# A nanobody against YacB, one mutant at a time

The target is YacB, the toxin of a bacterial type II toxin-antitoxin system.

Target sequence: EQNLMAAIELDERIGYSASSLAGQPHKGRNGRVEGTRELVIHPHFVLVYEVDGQWGKVYILRVLHTAQKWP

Starting nanobody (VHH): QVQLVESGGGSVQAGGSLRLSCAASGSIFSGNMVAWFRQAPGKGREGVAVIRDGTAYADAVKGRFTISQDNAKNTLYLQMNSLKPEDTAMYYCAARIRWIVDYDDPEAARRLYWGQGTQVTVSS

This is the structural model for those sequences.
């Protein structure tokens, strides 16, 4: 159970990080799953994504807490 | 285009219960923040409950309200028990939906989608 304002603030941070990928889609590291990349959002969270440069899109696959197993 | 439609509002005596529903026009729940907000007359819109890798509640409603979702029906719920007059407000369903970041509209990953609201009135 988490503080409401903290949960909303985290989601806002995730959104800013995700939107930044439009300008720098490769700034995350190579992901643990082939074909994916990983962007560290905060010490506890990683955004897992794929880049489709041909169509100008990034697909957000997961937001993981760093303690979670992946894959 | 994602559309959110709230229902289940109404008038109830203090101590009563209501269940609000928010129907989505598409799949919105996996990997996204979904939430209920409320706005009382003359006040700002405030968060009530959120689902984001777990649930969180405003202190004023903790123990009385329960947020839940049914992914098969694309529906978000707010079960409201032990209602008080101070719970009187317009209640809104909201979601951030960011499965895709389009190079042409990066702001969409930060956009919050809102329903039109459903009124809850609690009389003493």

The site combines a helical face of the target, running from L4 to A22 and including acidic D11 and E12, with a strand from G56 to I60. The nanobody's CDR1 and CDR2 meet the early part of the helical face, while CDR3 covers the rest and pairs with the strand. Numbering is sequential along each chain and follows no antibody scheme.

All structures and binding effects here are computed, not measured. Each mutant is built on, and compared with, the best design so far, called the reference. Replacements always refer to the binder.

## 1. Positions 54 and 99

G54->H + W99->V causes a large decrease in predicted affinity. In CDR2, G54 only grazes target Q2, and histidine finds no lasting partner. In CDR3, valine keeps the backbone hydrogen bond that W99 makes with target I60. The contacts do not explain the loss, and neither replacement can be singled out.

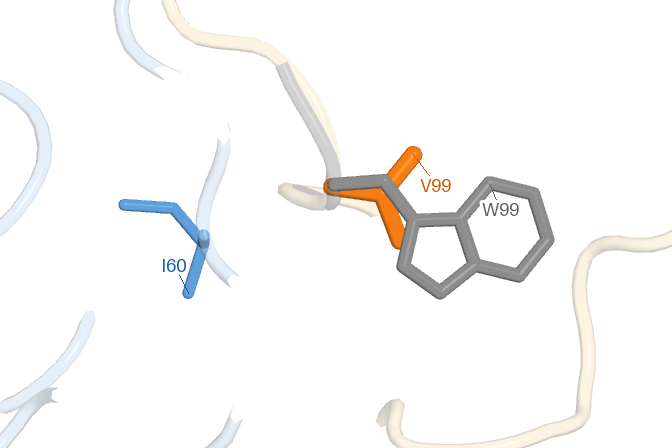
W99->V beside target I60, with the old side chain in gray, the new one in orange and target residues in blue. These views use one predicted model apiece and draw its polar contacts as dashes; a bond that most other predictions lack is treated as absent in the text.

## 2. Position 106

With P106->Y, predicted affinity decreases. The CDR3 proline rests on target A22; tyrosine contacts A22 and G23 and hydrogen-bonds through the backbone with S19. Binder D104 also gains a backbone bond to A22. However, binder V101 leaves target A18 and binder Y103 leaves A22, suggesting that the larger residue disturbs its neighbours' packing.

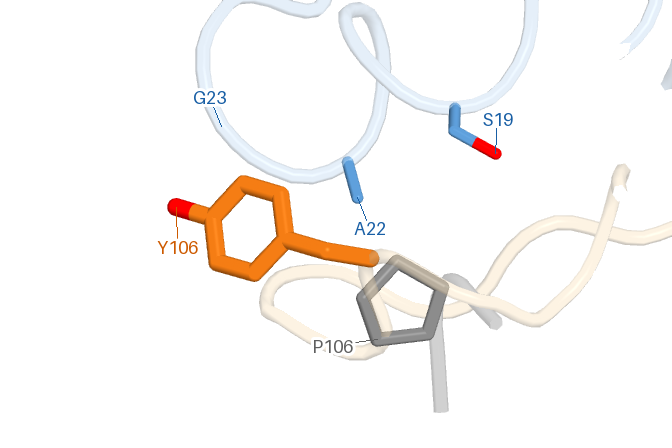
P106->Y with target S19, A22 and G23.

## 3. Positions 98 and 100

R98->L + I100->V leaves predicted affinity essentially unchanged. Binder R98 forms a salt bridge with target D11, hydrogen-bonds to its backbone and lies against I14 and G15. Leucine trades these for nonpolar contact with A18 and I60, which may compensate. Valine, like isoleucine, sits on target K57 and Y59, and binder D53 gains a backbone hydrogen bond with target Q2. The reference stays.

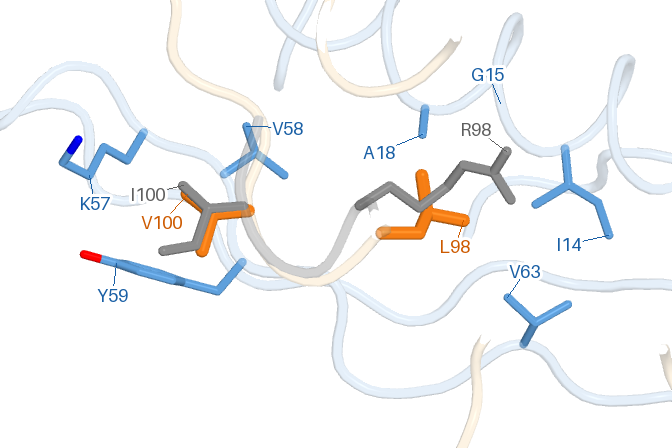
R98->L + I100->V with target I14, G15, A18, K57, V58, Y59 and V63.

## 4. Positions 101 and 102

Predicted affinity decreases sharply for V101->R + D102->N, and the mutant cannot be placed reliably on the target. In the reference, V101 nestles among target A18, A22 and I60 and pairs with the V58 backbone, while D102 forms a salt bridge with target K57. A long, charged arginine plausibly fits that nonpolar patch poorly, though it is not tested alone.

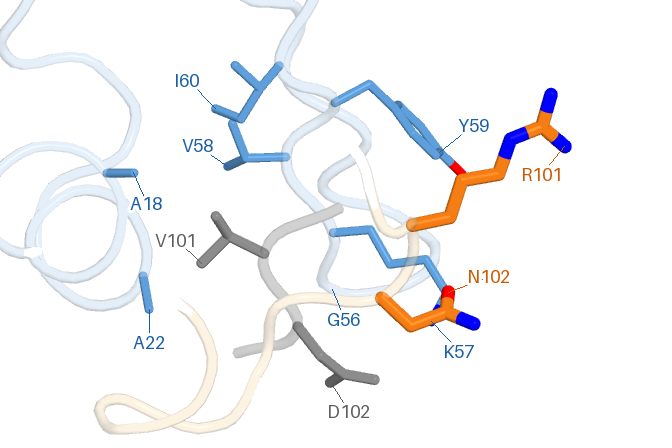
V101->R + D102->N laid onto the reference pose, with target A18, A22 and G56 to I60.

## 5. Position 102

D102->Y increases predicted affinity. The salt bridge to target K57 gives way to tyrosine packing against the same residue. Lysine has a long hydrocarbon stem, and covering it with a ring may be worth more than pairing with its charge in competition with water. This mutant becomes the reference.

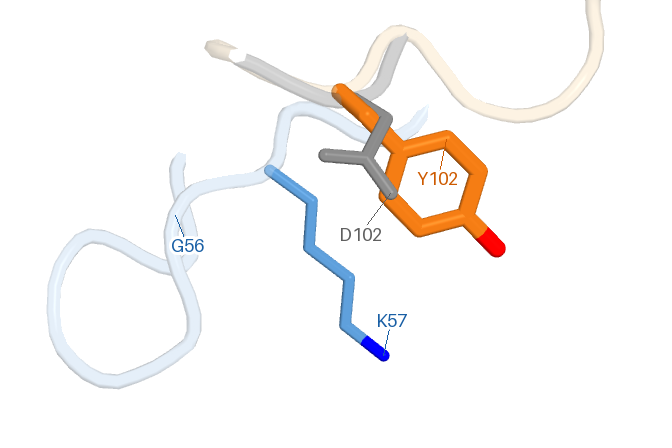
D102->Y with target G56 and K57.

## 6. Position 100

I100->V on its own makes no appreciable difference to predicted affinity. Valine still lies across target K57 and Y59, although binder R96 loses its packing on D11. Isoleucine's extra carbon appears dispensable, but the reference keeps I100.

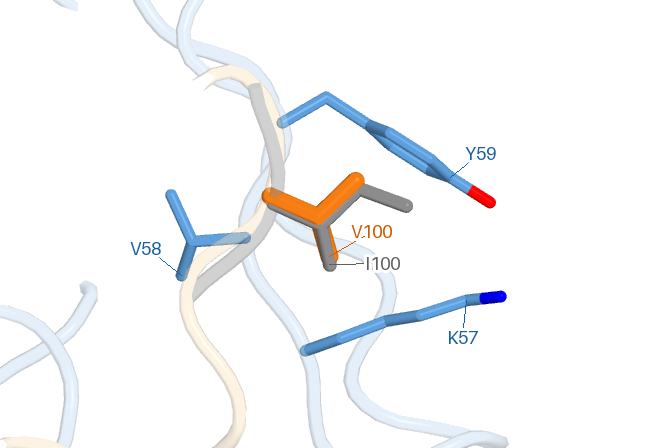
I100->V with target K57, V58 and Y59.

## 7. Positions 52, 99 and 112

For R52->K + W99->Y + L112->W, predicted affinity increases. In the current reference, R52 of CDR2 merely rests against target D11, whereas lysine forms a salt bridge with it. Y99 preserves the backbone bond to target I60, and W112 brushes target I8, where leucine had no stable contact.

Elsewhere, binder R96 and R110 gain salt bridges to target E12, and binder M33 reaches A7. Packing of binder R96 on D11 and of A109 on A18 is lost. Better charge pairing along the helix is a plausible explanation, but the credit belongs to the set, which is carried forward whole.

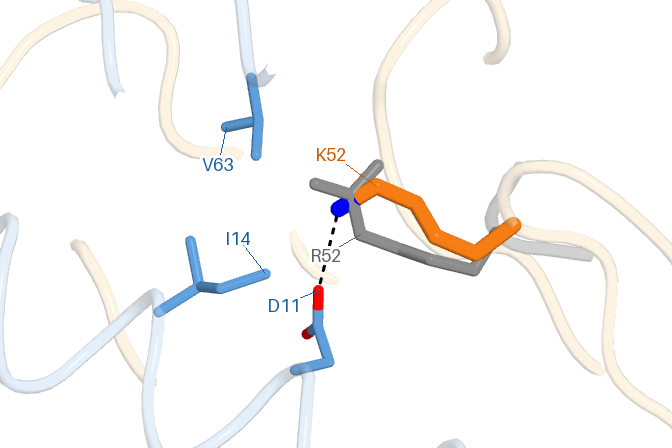
R52->K with target D11, I14 and V63.

## 8. Positions 98, 99 and 102

A large decrease in predicted affinity follows R98->I + Y99->W + Y102->D. Isoleucine gives up arginine's bonds to target D11 and only skims I14, G15, I60 and V63. W99 keeps the backbone bond to I60, and D102 restores the K57 salt bridge, reversing the favorable replacement of mutant 5.

Binder R96 picks up a bond to the D11 backbone, but binder P106 loses target S19 and R110 loses its bridge to E12. Several replacements may share the cost.

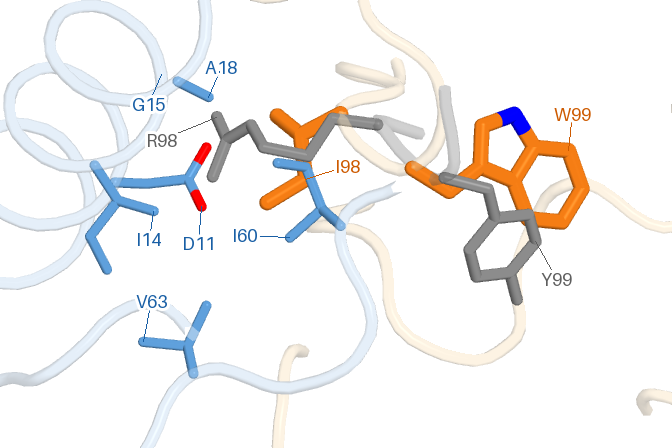
R98->I + Y99->W with target D11, I14, G15, A18, I60 and V63.

## 9. Positions 96 and 109

Predicted affinity increases with R96->K + A109->P, both in CDR3. Lysine retains arginine's salt bridges to target D11 and E12. Where alanine only grazes target G15, A18 and S19, proline settles against A18, while binder P106 loses packing on S19 and A22. Proline may also stiffen the loop, but the contacts give no clear cause for the gain. Both replacements enter the reference.

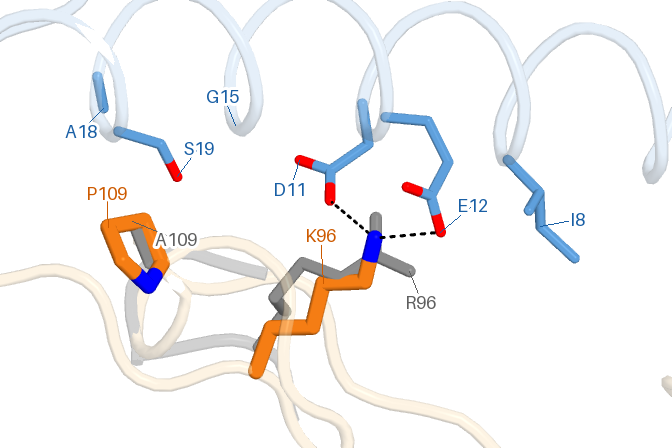
R96->K + A109->P with target I8, D11, E12, G15, A18 and S19.

## 10. Positions 98 and 102

R98->L + Y102->E decreases predicted affinity steeply. Leucine contacts target I14 but lacks arginine's bonds to D11. Glutamate makes only glancing contact with target A22, G56 and K57, so the tyrosine packing goes without a salt bridge in return. Since L98 is tolerated in mutant 3, suspicion falls partly on E102, though R98 may matter more in this newer background.

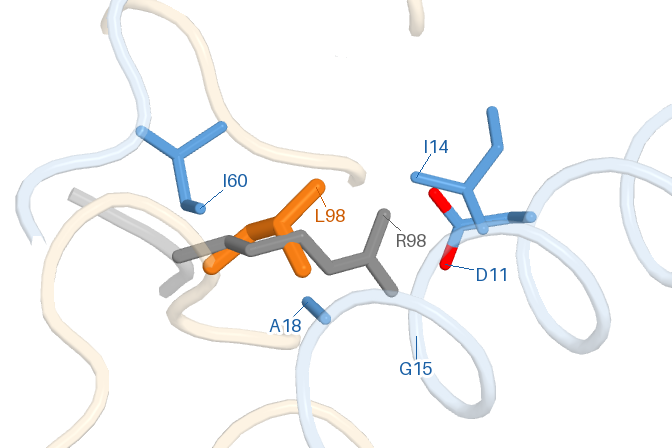
R98->L with target D11, I14, G15, A18 and I60.

## 11. Position 109

Predicted affinity holds about level with P109->G. Glycine loses the contact with target A18. Binder P106 regains A22, while binder R98 leaves A18 and V101 leaves A22. Neither proline's packing nor its rigidity seems essential, which cautions against crediting it for mutant 9. P109 stays in the reference.

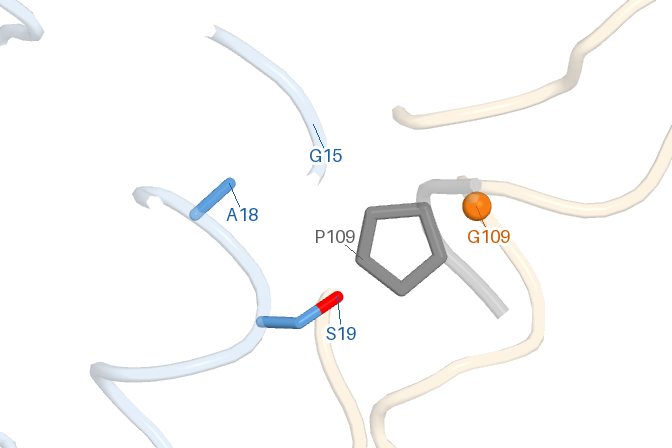
P109->G with target G15, A18 and S19.

## 12. Positions 96, 107 and 109

With K96->D + E107->Y + P109->I, predicted affinity decreases greatly, and no trustworthy bound arrangement emerges. In the reference, K96 bridges target D11 and E12, E107 lightly touches S19, and P109 rests on A18. Repulsion between the new aspartate and the target's acidic pair is a likely cause, although the bulkier residues at 107 and 109 could contribute.

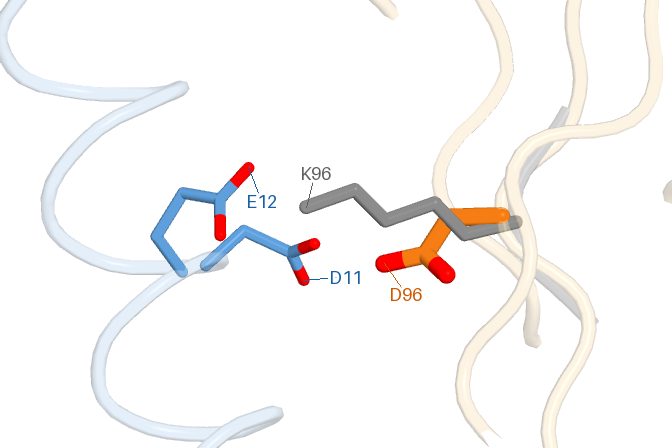
K96->D laid onto the reference pose, with target D11 and E12.

## 13. Positions 57 and 58

Y57->H + A58->V, in CDR2, decreases predicted affinity. Binder Y57 skims target E1, Q2 and L4, whereas histidine packs against A7. Position 58 remains in only faint contact near target L4. Meanwhile binder M33 loses target A7 and I8, and K52 loses its bridge to D11. The new contact seems to come at the expense of the binder's seating on the helix.

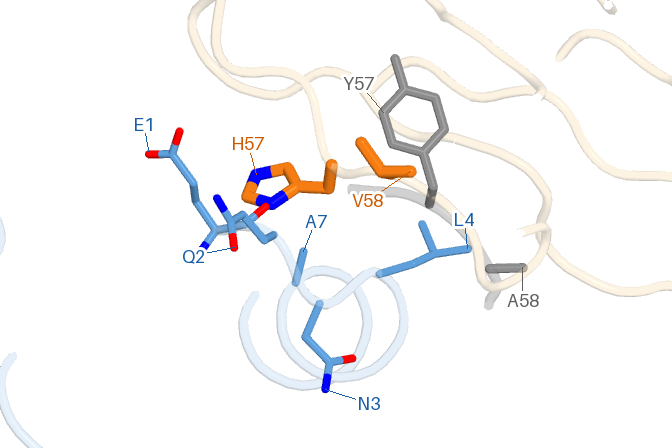
Y57->H + A58->V with target E1, Q2, N3, L4 and A7, the old binder laid onto the new pose.

## 14. Positions 98 and 100

R98->P + I100->V produces a large decrease in predicted affinity. Proline abandons target D11, G15 and A18 and just grazes I60, while valine keeps the contacts with K57 and Y59. Binder D59 reaches target E1, but binder K52 loses its D11 bridge and A56 leaves Q2.

Because I100->V is neutral in mutant 6, proline is the likely cause. Beyond removing the charge, it may distort the backbone just before the segment that pairs with the target strand.

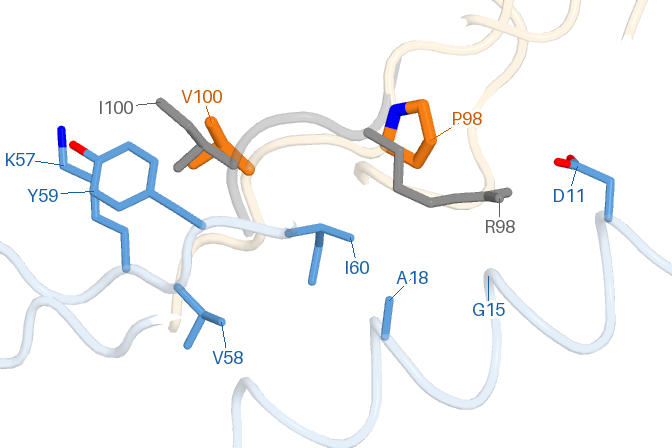
R98->P + I100->V with target D11, G15, A18 and K57 to I60.

## 15. Position 50

V50->F alone decreases predicted affinity markedly. The CDR2 valine contacts target L4 and I8, and phenylalanine adds A7. Yet binder M33 loses A7 and I8, and the bridge from binder K52 to D11 breaks. The ring probably takes up room its neighbours need: more contact at one position can mean a poorer fit overall.

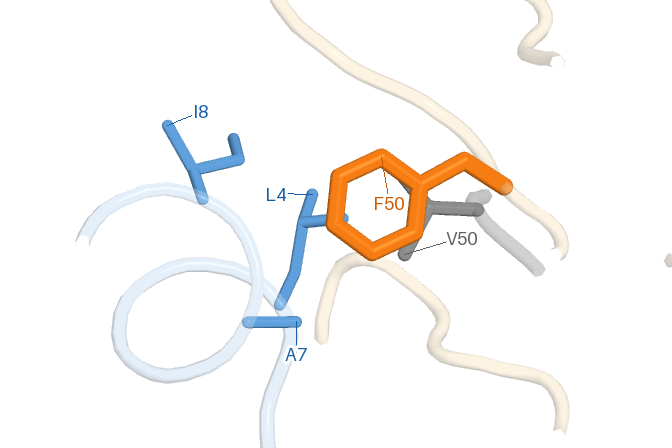
V50->F with target L4, A7 and I8.

## 16. Positions 57, 98 and 103

Predicted affinity decreases substantially for Y57->G + R98->K + Y103->M. Glycine removes the light contact with target E1, Q2 and L4. Lysine keeps the D11 salt bridge but loses the backbone hydrogen bond and the packing on G15 and A18. Methionine preserves contact with target A22, P25 and G56, including the backbone bond, but misses K57.

Binder V50, K52 and A56 also lose contacts with target I8, D11 and Q2, respectively. The losses are too widespread to assign to one replacement.

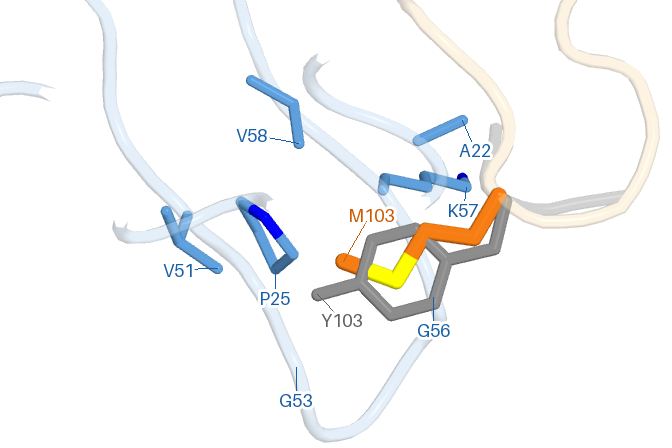
Y103->M with target A22, P25, V51, G53, G56, K57 and V58.

## The resulting design

The best design is mutant 9, carrying R52->K + R96->K + W99->Y + D102->Y + A109->P + L112->W. Its predicted affinity is far higher than that of the starting nanobody, and its interface is modelled with confidence.

Final sequence: QVQLVESGGGSVQAGGSLRLSCAASGSIFSGNMVAWFRQAPGKGREGVAVIKDGTAYADAVKGRFTISQDNAKNTLYLQMNSLKPEDTAMYYCAAKIRYIVYYDDPEAPRRWYWGQGTQVTVSS

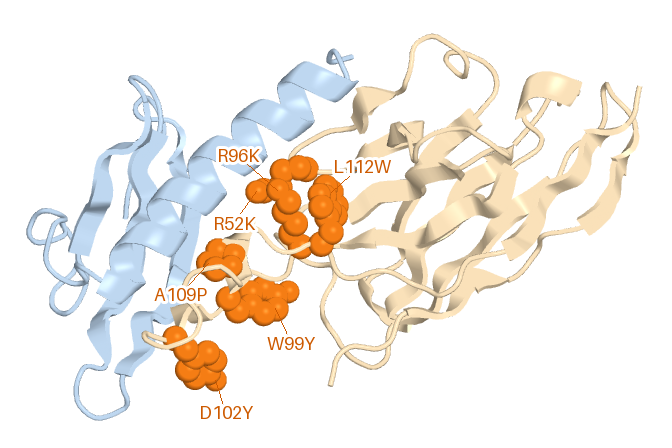
The whole final complex, with the target in pale blue, the binder in pale orange and side chains that differ from the start as orange spheres.

## What YacB wants from a binder

The predictions favor positive side chains facing target D11 and E12, supplied by binder K52, K96, R98 and R110. Arginine is the safest choice at 98, although leucine is tolerated in one background.

Along the target strand, binder residues 99, 101 and 103 provide backbone pairing. The favored designs keep a compact nonpolar V101 against target A18, A22 and I60, and aromatic residues at 99 and 103, though these side chains are never varied alone. The clearest single preference is tyrosine over aspartate at 102, against target K57. Position 100 accepts isoleucine or valine, and 109 proline or glycine.

Near target L4, A7 and I8, the predictions favor the modest nonpolar packing of binder M33 and V50. They argue against aromatic bulk at 50 or 106 and proline at 98. On evidence from combined replacements, they also discourage an acid at 96, arginine at 101, and CDR2 changes that pull K52 away from target D11.